Designing a minibinder for an ImmA/IrrE family metallo-endopeptidase

The chemical problem at this site is that oily and polar groups lie side by side. The target, an ImmA/IrrE family metallo-endopeptidase from Bacillaceae, displays leucines and phenylalanines among histidines, glutamines and basic residues. A binder must cover the former while giving the latter partners to replace the water they lose. All structures and binding effects described here come from computation, and none is a laboratory measurement.

The target sequence: MNTHLEDYIYKLLLTMKITEPIQLTMDNVIRELNLKVVYRKKAFRVYDEIVLVHGTKQQEWQLFAHELCHHLRHYGSQLNMHHLFLELQEFQANHFAYHFCVPTFMLEEIKDITAYEIMNQFNVDFDFALRRLEMFQNKLFFQSEYYIHPSNRIAVATK

The starting binder, 65 residues long: MSKKEKIEEMLKQLSGSAEQLLDYIEEREEEGKWTKETAKYVQKLAGVLVQQLQEIEKELKELLK

Structure prediction before any mutation:
């Protein structure tokens, strides 16, 4: 079962005609979404611009996805926002970056997936790939455990 | 900015905040990280959404004057 984020990303990538890892590149996304991207010493949000910091290609790609979430899904100025929602926006942007750079529907097509295979196919660094693999494995594990143990919810709620 | 435009901006921000909260809840459940502390955190965020909605109601009352 897909989360709302996973469905959002699937639909977004389909509108850009991106269905395979080889097509999922920063240049392709910038072109398809007609984005403005600039490089500065520090990343921060600027109206209508995605601001990146120079790094490895993997670091720039991962940062791009993080900032893309702010561009696409976050409304209003961070200066006027309640601090708890500023924290939540950063959580959402990090979570989005993992799922945008390494989409669930593309991962599902890879047999015997490893962090190294994720690195190679999706052009992300090792720590990013390892975390994404963990997310994917947790999704499969807890989806299966919930199905098998419907009453286990009562035991969790007592904690 | 007109009063109407201000209210529209506030509603768009509220809608975005609710979506962010939904994404958070789903992520916590999908990774098996839903706890009492997570529930308390979500309750705090819901309280902030209530405050945002109350401010919108206040702006609408001023518009009706």
């Amino acid at each position: 079962m897909n989360t709302h984020l996973e469905d959002y990303i699937y639909k977004l990538l389909l509108t850009m005609k991106i269905t395979e890892p080889i097509q999922l590149t920063m240049d392709n996304v910038i072109r398809e979404l007609n984005l403005k991207v600039v490089y500065r010493k520090k990343a921060f949000r600027v109206y209508d611009e995605i601001v990146l910091v120079h790094g490895t290609k993997q670091q720039e790609w991962q940062l791009f996805a993080h900032e893309l979430c702010h561009h696409l899904r976050h409304y209003g100025s961070q200066l006027n926002m309640h601090h708890l929602f500023l924290e939540l926006q950063e959580f959402q942007a990090n979570h989005f970056a993992y799922h945008f750079c390494v989409p669930t529907f593309m991962l599902e097509e890879i047999k015997d997936i490893t962090a190294y295979e994720i690195m190679n196919q999706f052009n992300v660094d090792f720590d990013f790939a390892l975390r994404r693999l963990e997310m994917f494995q947790n999704k499969l594990f807890f989806q299966s455990e919930y199905y098998i143990h419907p009453s286990n919810r009562i035991a969790v709620a007592t904690k | 900015m007109s009063k109407k435009e201000k209210i529209e901006e506030m509603l768009k921000q509220l809608s975005g905040s609710a979506e962010q909260l939904l994404d958070y809840i789903e992520e916590r459940e999908e990774e098996g990280k839903w706890t009492k502390e997570t529930a308390k955190y979500v309750q705090k965020l819901a309280g902030v959404l209530v405050q945002q909605l109350q401010e919108i109601e206040k702006e609408l009352k001023e518009l009706l004057k």

The binder meets the target with two helices joined by a loop. Each mutant is made from the best design so far, called the parent, and is compared with it.

The first mutant, S17N, leaves predicted affinity essentially unchanged. Serine and asparagine, both small and polar, rest against the target's F85 from the binder's first helix. Binder E31 gains a hydrogen bond to target N138 without evident benefit, and the starting design remains the parent.

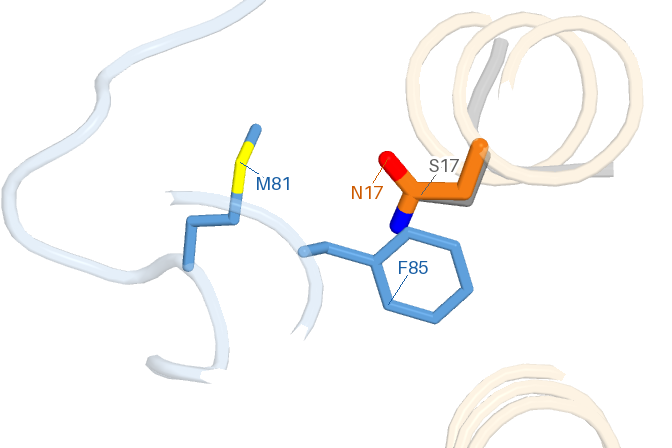
S17N near target M81 and F85, with the old side chain in gray, the new one in orange and target residues in blue. Only one of the repeated predictions is pictured each time, with dashes for its possible hydrogen bonds; some don't hold up in repeat predictions, and the text doesn't count them.

With W34M, predicted affinity increases. The loop tryptophan only grazes target V156, and methionine makes no lasting contact. Elsewhere, binder R28 settles against target F91, while binder E19 loses its salt bridge to target R73. The effect may be indirect, since the contacts at position 34 do not explain it. This mutant becomes the parent.

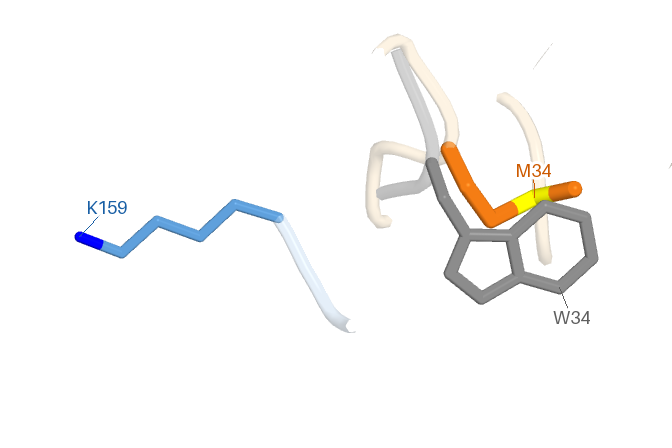
W34M with target K159.

Together, E9R, K12F, E27Q and Y41E are expected to hurt badly. In the parent, E27 lies against target H95, K12 brushes target Y75, Y41 skims target L84, E87 and L88, and E9 has no regular partner. The mutant cannot be placed reliably on the target, so its contacts are unknown and no single edit can be blamed. All four are dropped.

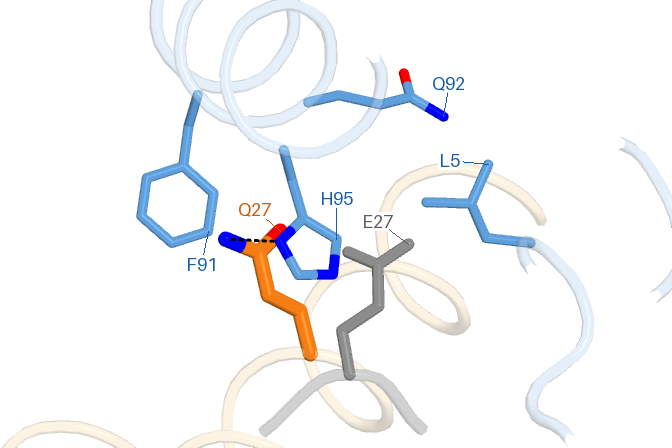
E27Q with target L5, F91, Q92 and H95.

Predicted affinity decreases sharply with L45F. This leucine, on the binder's second helix, nestles against target L84 and F85, and its replacement leaves no trustworthy model of the complex. Phenylalanine is also hydrophobic, so the likely problem is the shape of its larger, flat ring. Leucine stays.

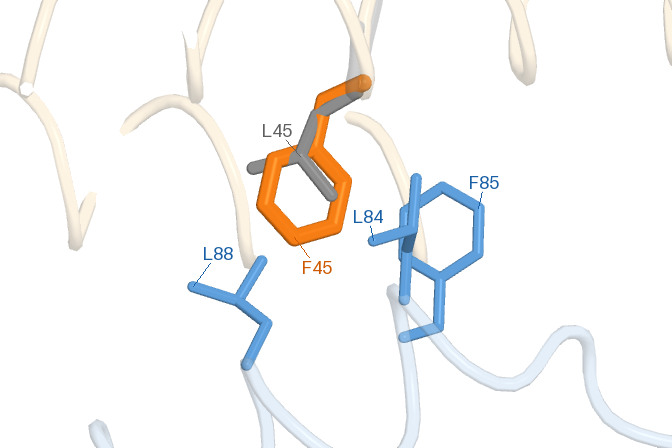
L45F with target L84, F85 and L88.

The pair E26N and E30G makes little difference to predicted affinity. On the first helix, E26 lies against target T3 and H4 and hydrogen-bonds to H4, including its backbone. The shorter asparagine still bonds to H4 but loses the backbone bond and T3. Glycine at 30 gives up a salt bridge to target K139, but also removes a negative charge near target E6. Gains and losses may cancel, and the parent is kept.

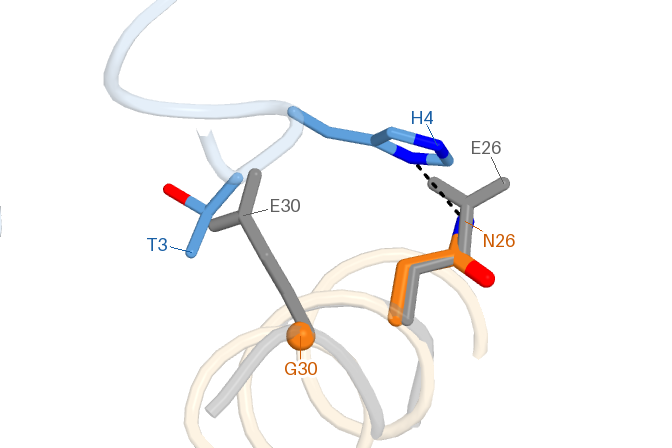
E26N and E30G with target T3 and H4, the old binder laid onto the new pose.

M34D is expected to hurt. Neither residue holds on to the target, although other binder residues shift, with E30 moving from target T3 toward H95. Position 34 may influence how the loop arranges the helices, but the contacts give no clear reason why methionine outdoes both tryptophan and aspartate. Methionine is retained.

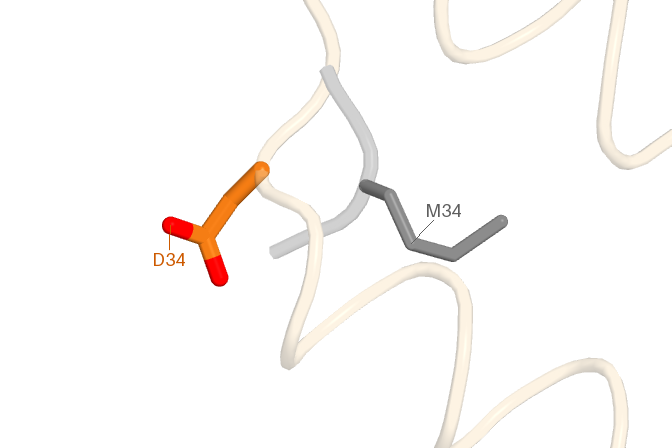
M34D, the old binder laid onto the new pose, with no target residue close enough to draw.

Combining D23E with L45A brings a large decrease in predicted affinity. Binder D23 forms a salt bridge with target R73, and glutamate would carry that charge farther out. Alanine at 45 removes most of the side chain covering target L84 and F85. Either edit could be responsible, and there is no dependable bound structure to consult. Neither is kept.

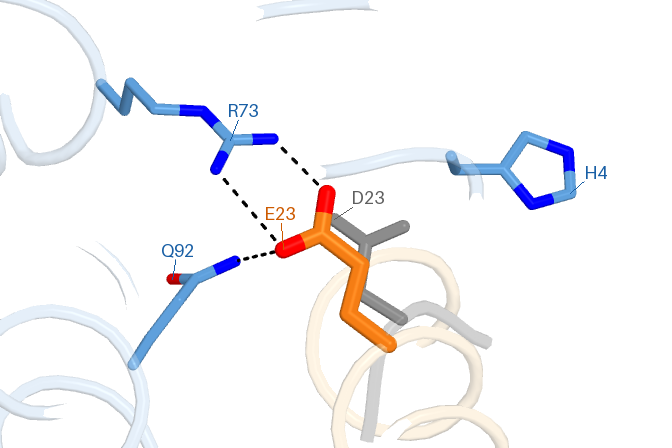
D23E with target H4, R73 and Q92.

Y24F with E30A is expected to help. Phenylalanine lies against target L88 and F91 just as tyrosine does, without a hydroxyl to accommodate beside these nonpolar groups. Alanine at 30 touches the target only lightly, shedding both the attraction to K139 and the repulsion from E6. Binder Y41 also gains a hydrogen bond to the backbone of target L84. The credit cannot be divided, and both edits enter the parent.

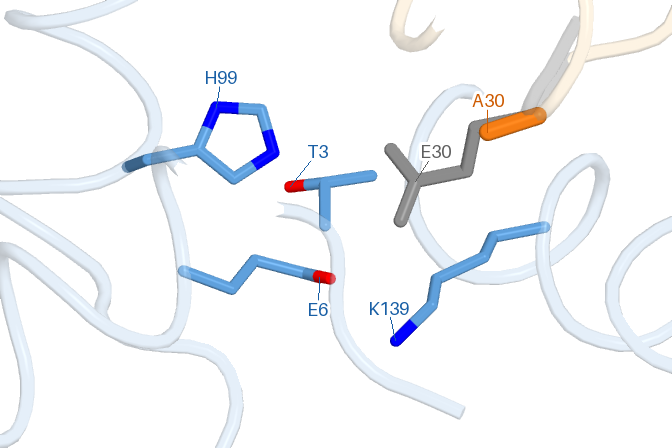
E30A with target T3, E6, H99 and K139.

For E27R, predicted affinity decreases steeply. The glutamate sits against target L5 and H95 in the parent, whereas the arginine mutant has no convincing binding mode. A longer, positively charged side chain plausibly fits poorly here, with target K139 in the vicinity. The edit is discarded.

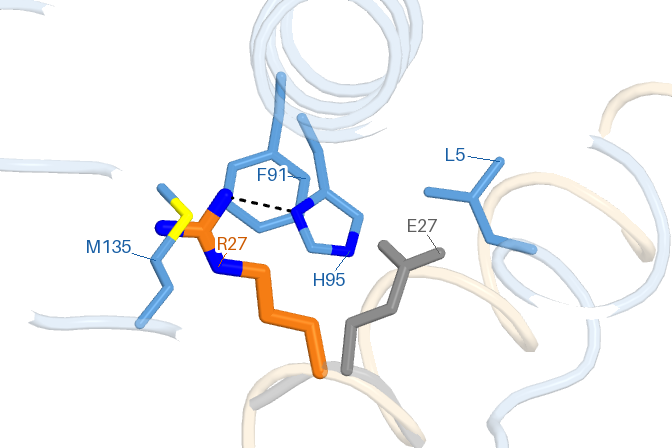
E27R with target L5, F91, H95 and M135.

E27Q paired with R28N is expected to hurt. Glutamine hydrogen-bonds to target H95 and touches F91, but it leaves L5 and lacks glutamate's charge. Next door, the short asparagine hardly reaches target F91, which arginine leans against. Either loss could outweigh the new bond, and the parent stands.

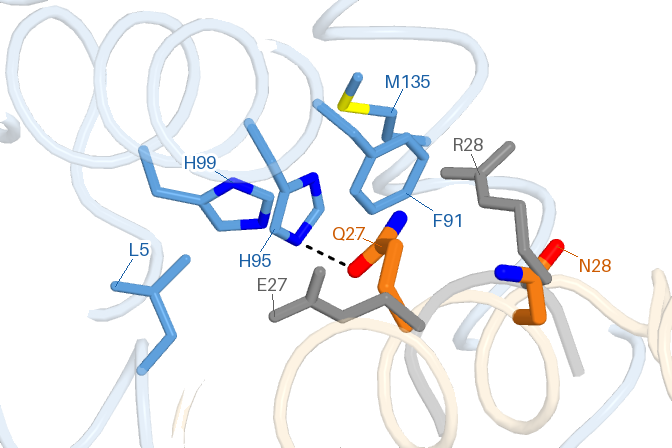
E27Q and R28N with target L5, F91, H95, H99 and M135.

A30K decreases predicted affinity. Where alanine makes only glancing contacts, lysine stretches to target M1 and T3 and hydrogen-bonds to the backbone of N2. Meanwhile, binder E27 loses contact with target H95, and binder E31 with target M135. Reaching the target's N-terminus seems to cost the helix its seating elsewhere, and alanine stays.

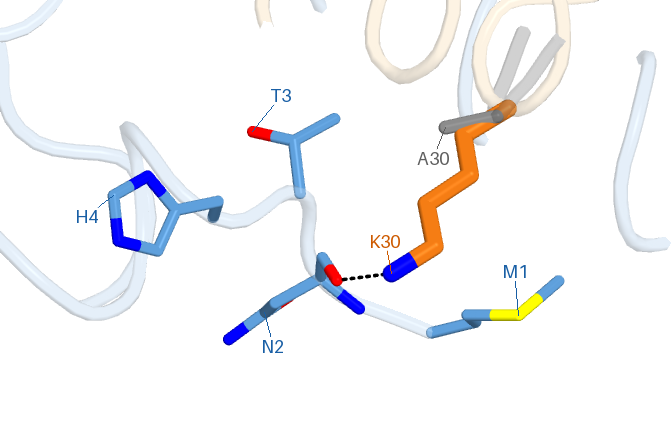
A30K with target M1, N2, T3 and H4, the old binder laid onto the new pose.

E27H is expected to hurt severely. Histidine keeps the contacts with target L5 and H95, adds F91 and hydrogen-bonds to H95. Binder R28 loses target F91, and the backbone hydrogen bonds between binder Q20 and target Q92 and between binder Y41 and target L84 disappear. These shifts do not readily explain so large an effect. Every replacement of E27 so far removes its negative charge, which suggests that the charge matters. Glutamate remains.

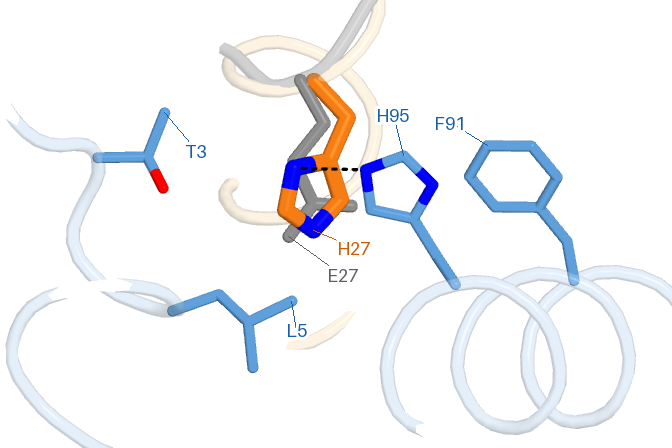
E27H with target T3, L5, F91 and H95.

Predicted affinity decreases greatly when F24G, E26L, E31H and G32H are combined. Glycine removes the ring covering target L88 and F91, and leucine cannot reproduce glutamate's hydrogen bonds to target H4. The histidines replace E31, which lies against target M135 and N138, and loop residue G32, which grazes target F142. The mutant's placement is too uncertain to show which change matters, and all are dropped.

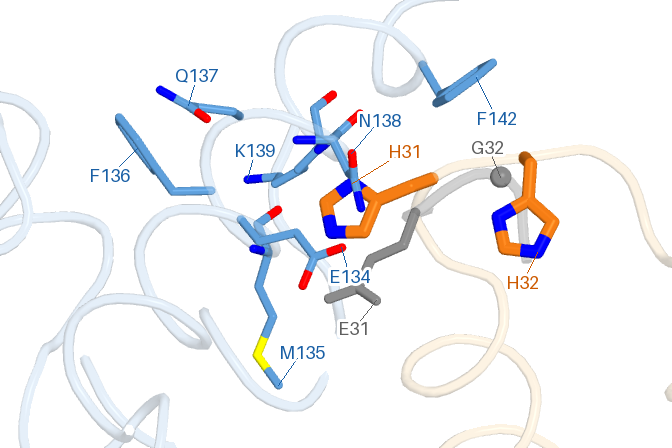
E31H and G32H with target residues including M135, N138, K139 and F142, the mutant laid onto the parent's pose.

On its own, E26N is expected to hurt. Asparagine now scarcely reaches target H4, losing glutamate's hydrogen bonds there and its contact with T3. Binder E27 turns from target H95 toward T3 and the backbone of L5. Glutamate's reach and charge appear useful, so it stays. In the earlier, neutral pairing with E30G, on a different parent, asparagine keeps a bond to H4, so the cost seems to depend on context.

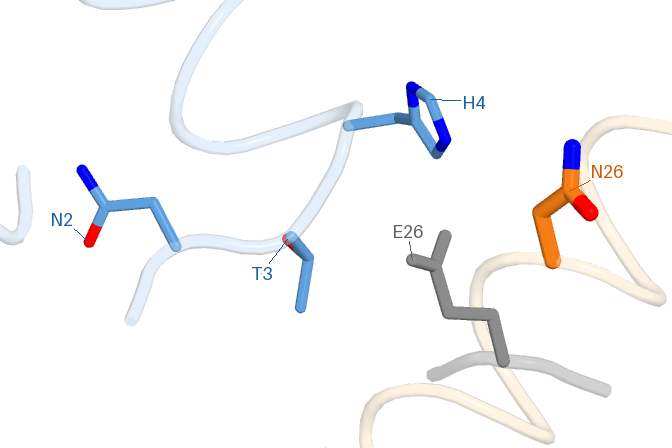
E26N with target N2, T3 and H4.

G32Y decreases predicted affinity. Tyrosine turns the loop's faint touch on target F142 into full contact, but binder E31 loses target N138. Glycine permits backbone angles that other residues resist, so the loop may pay more for the ring than it gains. The parent is unchanged.

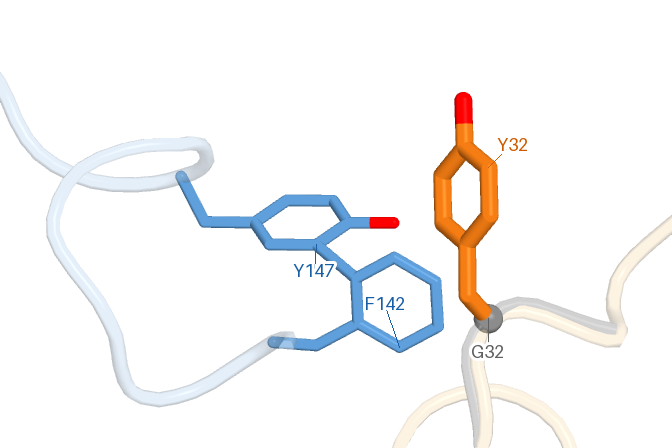
G32Y with target F142 and Y147.

G16Q increases predicted affinity. Glycine at this first-helix position has no persistent contact, while glutamine lies against target Y75 and hydrogen-bonds to its backbone. The gain probably comes from adding this contact without disturbing others, and glutamine also suits a helix better than glycine does. The mutant becomes the parent.

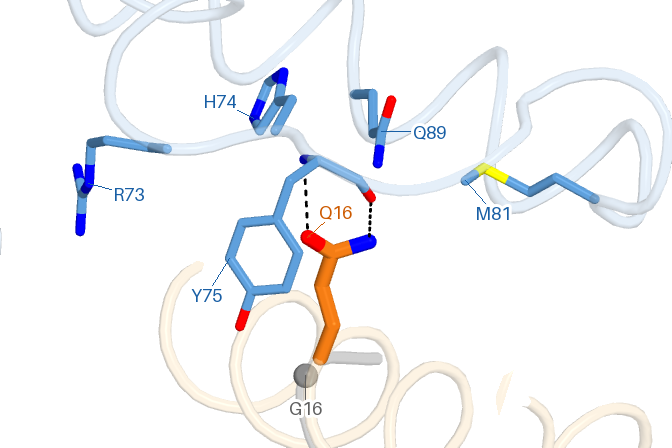
G16Q with target R73, H74, Y75, M81 and Q89.

The combination of S17N, Q20D, R28M and A39R is expected to help. Aspartate at 20 stays against target Q92, trading a backbone hydrogen bond there for a bond to Q89 and contact with L88. Methionine at 28 covers target F91 as arginine does, but without a charge. Position 17 still touches target F85, and position 39, on the second helix, has no steady partner before or after. Binder E27 also gains a hydrogen bond to target T3. S17N is neutral alone on the starting design, which hints at the other edits without singling one out. All four are carried forward.

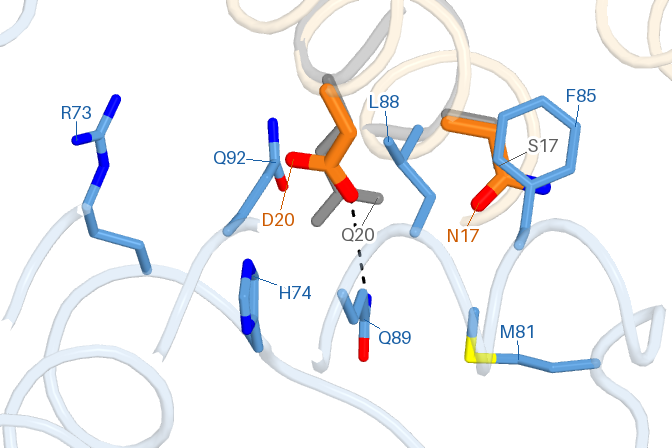
Q20D and S17N with target residues including F85, L88, Q89 and Q92.

With D20E, M28Y, A30K and L45T, predicted affinity decreases heavily. Glutamate at 20 touches target Q89 but loses the hydrogen bond, along with L88 and Q92. Tyrosine still meets target F91, and the smaller, more polar threonine still meets target L84 and F85. Lysine gains a salt bridge to target E6 and a hydrogen bond to H99, yet binder E27 loses its salt bridge to target K139, and binder E31 loses K139 too. The earlier results at 30 and 45 make those edits suspects, without settling the matter. The parent is retained.

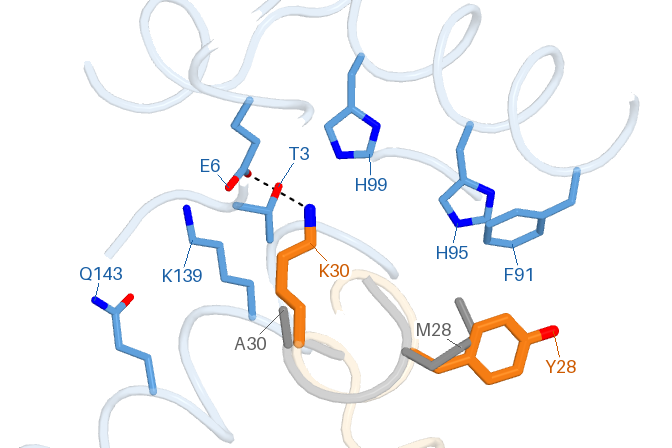
A30K and M28Y with target residues including T3, E6, F91, H99 and K139.

Q43L has no appreciable effect on predicted affinity. Neither side chain at this second-helix position engages the target, which fits the indifference to polarity. The edit is not adopted.

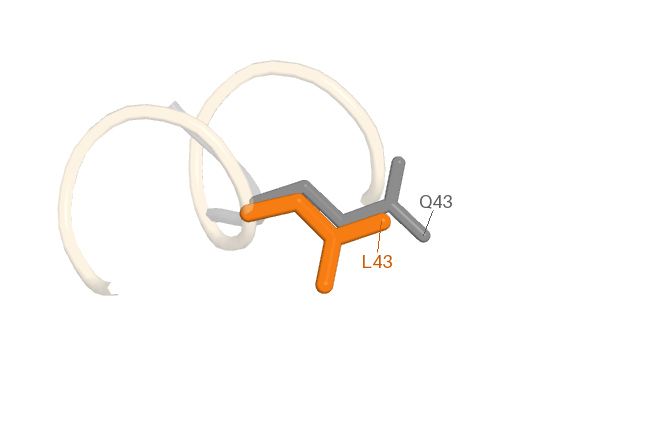
Q43L, with no target residue close enough to draw.

The best design is therefore the parent carrying G16Q, S17N, Q20D, Y24F, R28M, E30A, W34M and A39R. Its predicted affinity is far higher than that of the start, and its interface is modelled with confidence.

Its sequence: MSKKEKIEEMLKQLSQNAEDLLDFIEEMEAEGKMTKETRKYVQKLAGVLVQQLQEIEKELKELLK

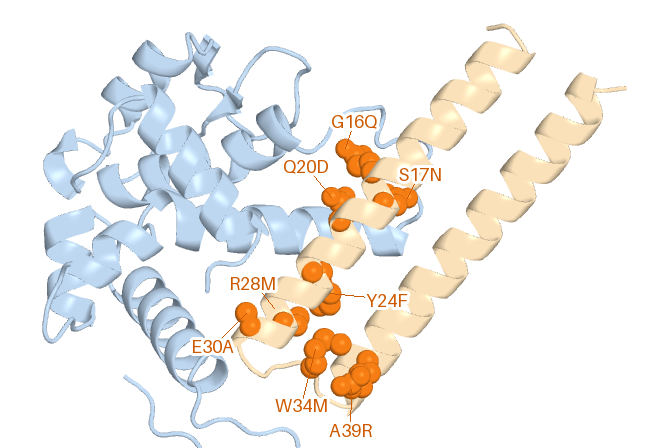
The final complex, with the target in pale blue, the binder in pale orange and side chains that differ from the start as orange spheres.

For this target, the predictions favor a well-fitted hydrophobic center. Binder L45, V48 and L49 gather around target F85, with L45 also covering L84, while binder F24 and M28 cover target F91, with F24 also on L88. Every mutant that replaces L45 fares much worse, although only phenylalanine is tested alone.

Around that center, they favor polar side chains of suitable reach. Binder Q16 bonds to the backbone of target Y75 and binder E26 to target H4. Binder E27 bonds to target T3 and H95 and pairs with K139. The best model also joins binder D20 to target Q89, D23 to target R73, and E31 to target M135, N138 and K139, though these binder positions are never edited alone. Small residues appear to suit binder positions 30 and 32, and methionine is the best tried at 34. The predictions argue against replacing E27, shortening E26, putting lysine at 30 or aspartate at 34, and adding a ring at 32 or 45, even where such an edit makes an attractive new contact.